The target was a DUF4174 domain-containing protein from Aureimonas.

Target sequence: MANPLAAVRWEQRVLLLFGREPAIQEQMGKLAIDENGLIERRLLVLSVDATVETFAGQPPAMLPSATDLRRQFGVDADSFYTAVLVGLDGGEKWRSTEITAPETIFAVIDAMPMRRAGSEPPRQP

Starting nanobody: EVQLVESGGGLVQAGGSLRLSCAASGFTISDYNIYWYRQAPGKEREWVAAINTEGSTGYADSVKGRFTISRDNSKNTVYLQMNSLKPEDTAVYYCNVENDSIHGPKFDYWGQGTQVTVSS

Here is the predicted structure of the unmutated complex.
Amino acid sequence: MANPLAAVRWEQRVLLLFGREPAIQEQMGKLAIDENGLIERRLLVLSVDATVETFAGQPPAMLPSATDLRRQFGVDADSFYTAVLVGLDGGEKWRSTEITAPETIFAVIDAMPMRRAGSEPPRQP
Amino acid sequence: EVQLVESGGGLVQAGGSLRLSCAASGFTISDYNIYWYRQAPGKEREWVAAINTEGSTGYADSVKGRFTISRDNSKNTVYLQMNSLKPEDTAVYYCNVENDSIHGPKFDYWGQGTQVTVSS
């Protein structure tokens, strides 16, 4: 019942890479090409197989268990690959079962309210 | 029609306090994230505080410990309590509701803003 990502709420966005090592490694390899893009978006990247490991960002003192993350986000242990993007507010913003270009993931982050705050004037209805 | 109306701004001396209100109509504030932003003359708009649907609150580093966001669902209103005000807090303050969830319609509404001026 605990919220496994509460420790990073409002501090970091979280990209969860659920699945098997080959798929996770392929996704992480693509993300590694633009490390600055991860840093400037405050993105914590966690790989989730049998255990949880940090690929990028600032991990909390205690990493959540793979079981707790799978329960929270509804990802079966049998899934070969599922990526889930969690916003600063703790809400799920995007998911995919396909290896995804970092530019697609960054575009979702860049559309988020708090990412856009310092770059555009207030919009009117 | 969705509307957000800020009030409570004004002139205050450094070290003083103000409470801003954001009265909402056309939606229920507890169903969405509510944000406070501010914009000083000649500067980019910056995030100040947020409250999510679960009631979790977040603050920009420049205001932590001094500002408190809260809501009163019975009045459909969000507040920003601003204590220990500094001249650097001088800005137009805006409230914002936005839905960027994978569920429901995407939208983004802003209030007209309320001016806060902190004199030294």

Every structure and binding outcome described here was computed, and none was measured.

Modelling the first candidate, T57W/I102V, suggested about unchanged binding, so the starting design remained the baseline, the best design so far. In CDR2, the backbone of T57 had hydrogen-bonded to target W10, which W57 only grazed. In CDR3, V102 kept the contacts with target E92 and K93 and added a backbone hydrogen bond to E92. Gains may have offset losses, which included the salt bridge from binder E98 to target R116.

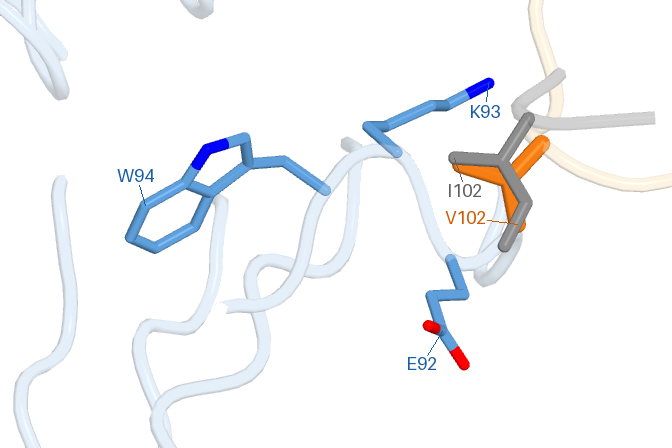
I102V is shown beside target E92, K93 and W94, with the old side chain gray, the new one orange and target residues blue. Throughout, dashed lines are the polar contacts of just the one model drawn; the discussion ignores those that don't recur across predictions.

After A50G/Y109S, the predicted affinity was lower, and the baseline stayed. Binder A50 had rested against target W10, and binder Y109 against target P125. Both replacements removed nonpolar surface, a plausible cost beside these rings, but the candidate could not be placed reliably on the target.

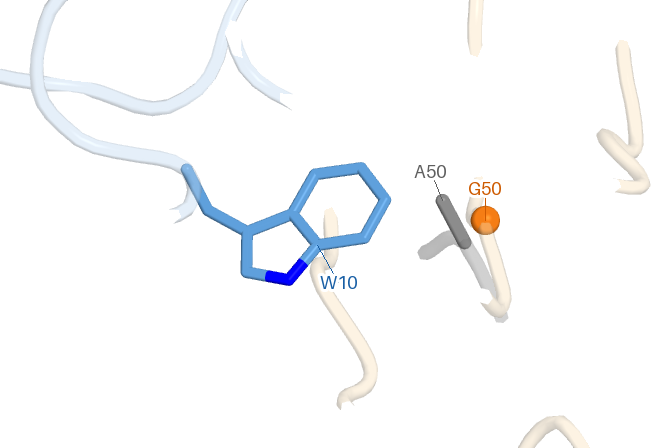
A50G is shown with target W10.

For the E98F/N99S/I102V candidate, computed binding strength shrank sharply. In the baseline's CDR3, E98 touched target P113 and paired with target R116, while N99 had no stable contact. No dependable complex emerged. Since I102V had appeared in a neutral candidate, suspicion fell on the bulky, uncharged F98 or an effect of S99 on loop shape.

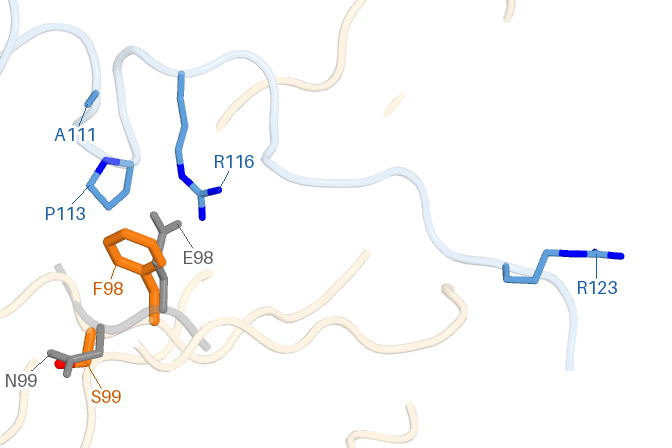
E98F and N99S are shown with target P113 and R116.

Relative to the baseline, G58E/E98S greatly weakened the predicted association and left the binding geometry uncertain. Serine was probably too short to replace the contacts of E98 with target P113 and R116. In CDR2, glutamate added bulk and charge where G58 had just brushed target W10. Either replacement could have been responsible.

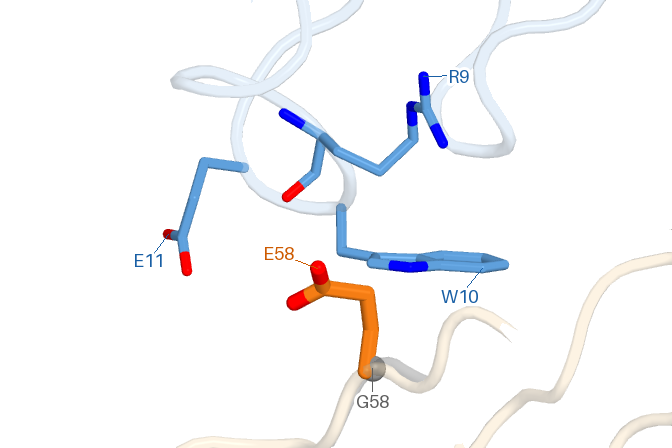
G58E is overlaid on the baseline pose beside target R9, W10 and E11.

Modelling S56G alone suggested far poorer binding, with no reliable placement. In CDR2, S56 had hydrogen-bonded to target W10. Glycine lacks the hydroxyl and loosens the backbone, so the serine probably mattered through that bond, through loop shape, or both.

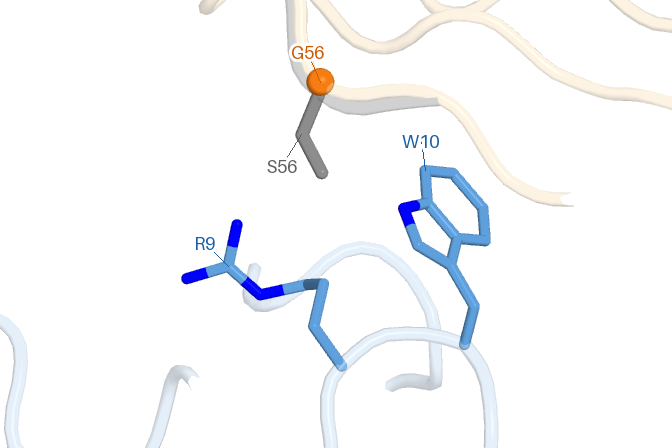
S56G is overlaid on the baseline pose beside target R9 and W10.

After Y35F, the expected affinity was much lower. Binder Y35, in CDR1, had lain against target P113 and M114. Phenylalanine kept the ring and removed only the hydroxyl, so those packing contacts did not explain the loss, and the candidate gave no trustworthy structure to inspect.

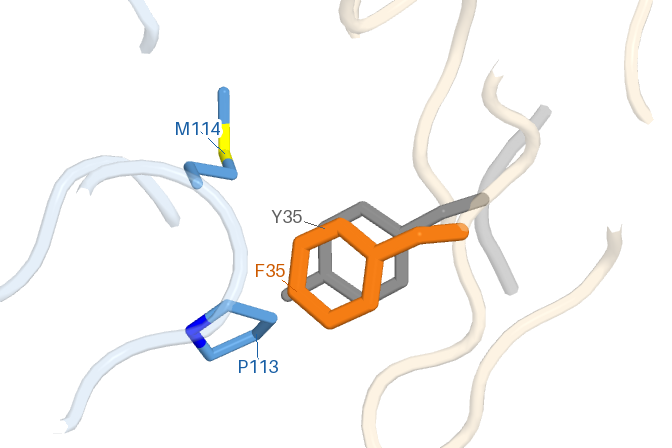
Y35F is shown with target P113 and M114.

For the S101N/H103Y/D108W candidate, predicted binding strength grew, and all three CDR3 replacements entered the baseline. D108 had formed a salt bridge with target R116, whereas W108 lay against both R116 and target P122. A broad indole ring suits the flat surfaces of arginine and proline, which may have repaid the lost charge pair. Binder positions 101 and 103 had lacked stable contacts; N101 now grazed target E92 and K93, while Y103 remained free. Binder I102 also gained a backbone hydrogen bond to target E92. The credit could not be assigned to one replacement.

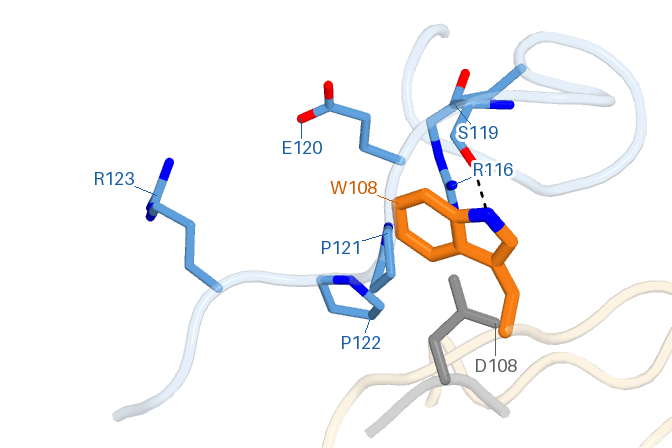
D108W is shown with target R116 and the stretch from S119 to R123.

Relative to this new baseline, N52Y/S56E/K106L severely weakened the modelled association. Binder N52 had touched target W10 and hydrogen-bonded to the backbone of target D89, binder S56 had bonded to W10, and binder K106 had no regular partner. The larger CDR2 side chains may have crowded W10, although no reliable geometry was available to confirm it.

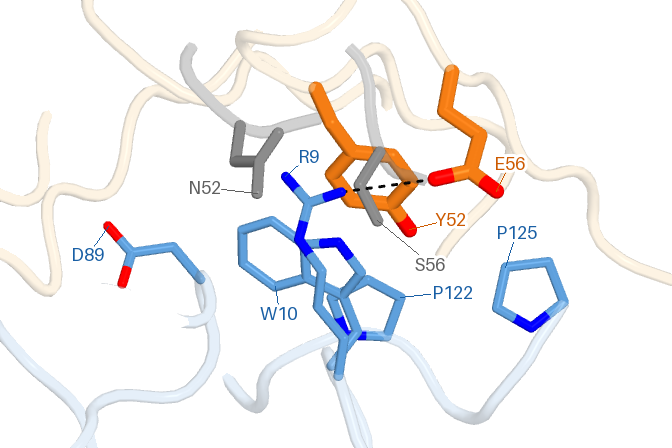
N52Y and S56E are shown with target residues including R9, W10 and D89.

Modelling I51M/N52W/E98Y suggested much poorer binding and yielded no convincing complex. Binder I51 had only skimmed target W10, and in this baseline E98 touched target P113 without its earlier salt bridge. A large ring again replaced N52, consistent with limited room near target W10 and D89, but the other replacements could also have hurt.

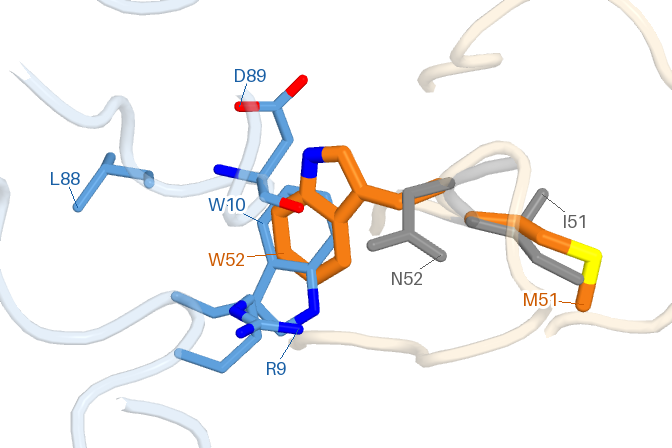
N52W and I51M are overlaid on the baseline pose beside target R9, W10, L88 and D89.

After S56G/F107R, the computed affinity was far lower, and the placement was unresolved. Removing the serine that bonded to target W10 had already been damaging alone. Binder F107 had no lasting target contact, and any added cost of arginine there could not be separated out.

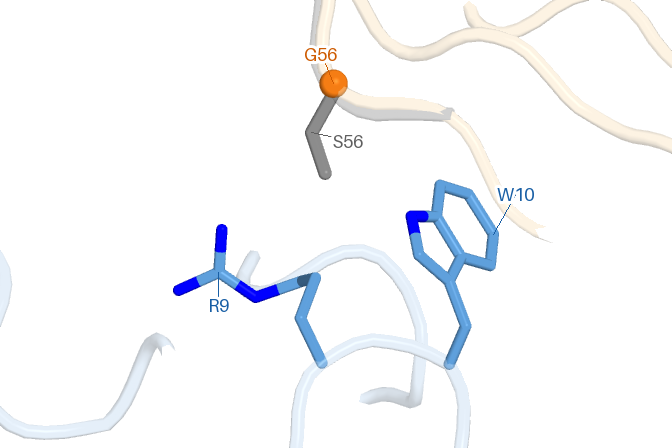
S56G is superimposed on the baseline pose near target R9 and W10.

For the D100Y/F107T candidate, predicted binding strength fell steeply, with no settled arrangement. Binder D100 had sat near the like-charged target D89, but it also touched target P113 and formed a salt bridge with target K93. Losing that bridge may have outweighed any relief from repulsion. Alternatively, F107 may have supported CDR3 from within.

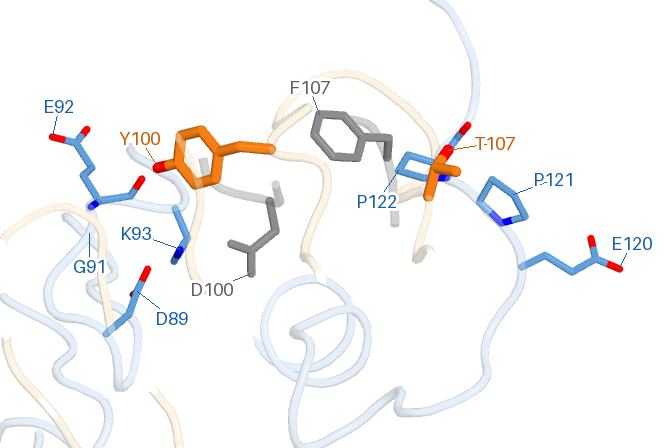
D100Y and F107T are overlaid on the baseline pose with target residues including D89, K93 and P122.

Relative to the baseline, E98H strengthened the predicted association and was carried forward. Both side chains lay against target P113, so the contacts did not explain the gain. Histidine may have offered a compact ring to the proline while removing a charge that no longer had a partner. Phenylalanine, serine and tyrosine had fared badly here, but only alongside other replacements.

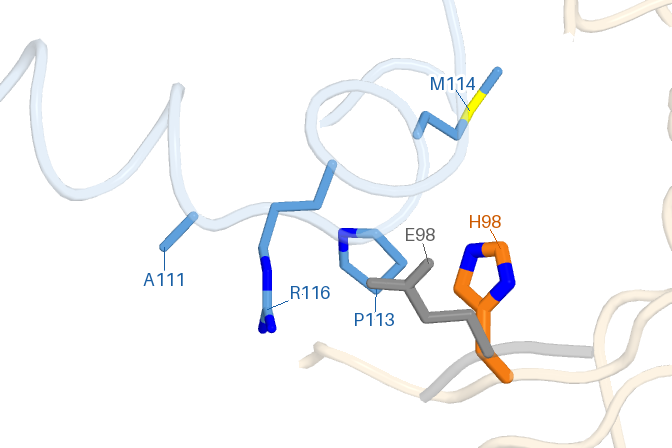
E98H is shown with target A111, P113, M114 and R116.

Modelling A50V/N101Y suggested far poorer binding, without a dependable structure. Binder A50 had nestled against target W10, where branched valine may not have fitted. By now binder N101 touched target G91 and hydrogen-bonded to target K93, an arrangement tyrosine might have disrupted. Both shrinking and enlarging A50 had accompanied losses, though neither was tested alone.

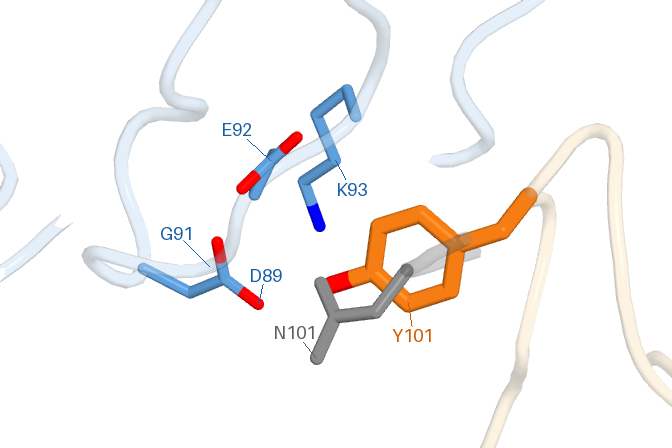
N101Y is overlaid on the baseline pose beside target D89, G91, E92 and K93.

After S30R/N52G, the predicted affinity was higher, and both replacements joined the baseline. Position 30, in CDR1, made no stable target contact before or after. G52 gave up the asparagine's bond to target D89 and only brushed target R9 and W10. Meanwhile binder N33 switched its hydrogen bond from D89 to R9 and settled against W10, and binder Y37 gained packing with target P113. Removing a side chain may thus have let its neighbors fit better.

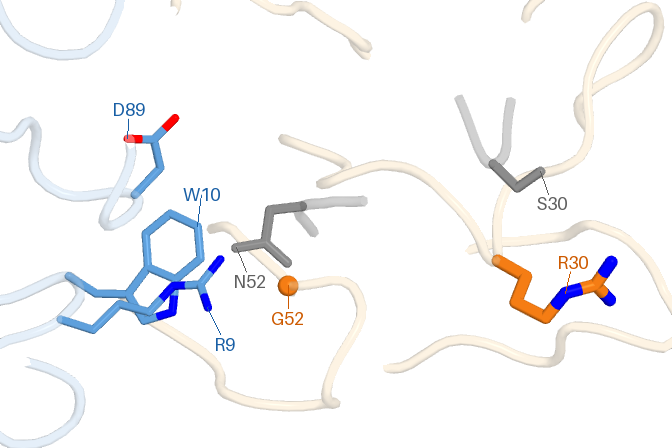
N52G and S30R are shown with target R9, W10 and D89.

For the Y32V/G52N/N99S candidate, computed binding strength shrank, and the baseline was kept. Restored N52 regained its contacts with target W10 and D89, but binder N33 left target R9 and W10 for D89, and binder Y37 lost its packing with target P113. Binder positions 32 and 99 had no persistent target contacts in either form. This reversal supported a benefit from G52, without isolating it.

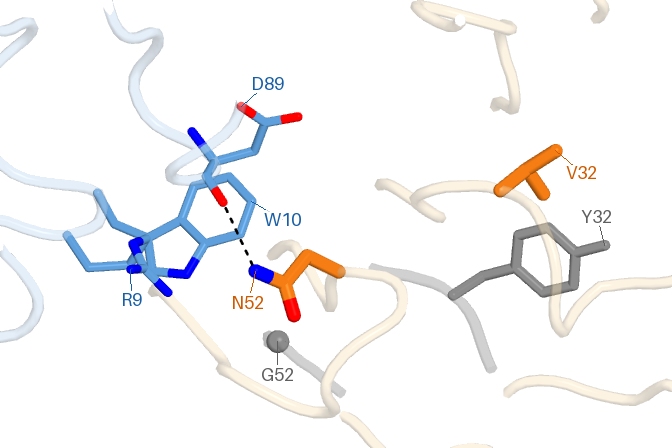
G52N and Y32V are shown with target R9, W10 and D89.

The best design overall carried S30R/N52G/E98H/S101N/H103Y/D108W. It was predicted to bind far better than the start, with a confidently modelled interface.

Final nanobody: EVQLVESGGGLVQAGGSLRLSCAASGFTIRDYNIYWYRQAPGKEREWVAAIGTEGSTGYADSVKGRFTISRDNSKNTVYLQMNSLKPEDTAVYYCNVHNDNIYGPKFWYWGQGTQVTVSS

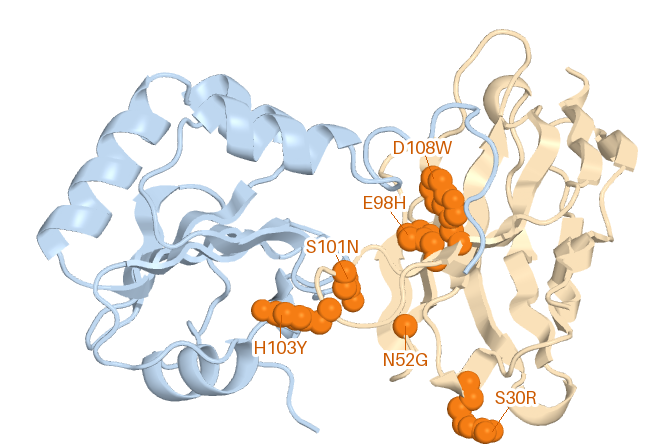
The whole final complex is shown with the target pale blue, the binder pale orange and side chains that differ from the start as orange spheres.

The predictions favored a binder that surrounded target W10 with small CDR2 side chains: alanine at 50, glycine at 52 and a hydrogen-bonding serine at 56, joined by N33 and Y35 from CDR1. Complementary charges accompanied this patch, with binder E54, K64 and D61 pairing with target R9, E11 and R42, respectively.

Along the target's proline-rich stretch from P113 to P125, the models favored rings. Binder Y37, H98 and W108 met P113, Y35 and W47 met M114, W108 and W110 met P122, and Y109 met P125. Near target E92 and K93, they favored short polar side chains at binder 100 and 101, with a backbone hydrogen bond from I102.

The clearest things to avoid, by prediction, were glycine at binder 56 and loss of the Y35 hydroxyl, each very costly alone. Combined replacements argued more tentatively against large aromatics at binder 52, 98, 100 and 101, against resizing A50, and against replacing F107.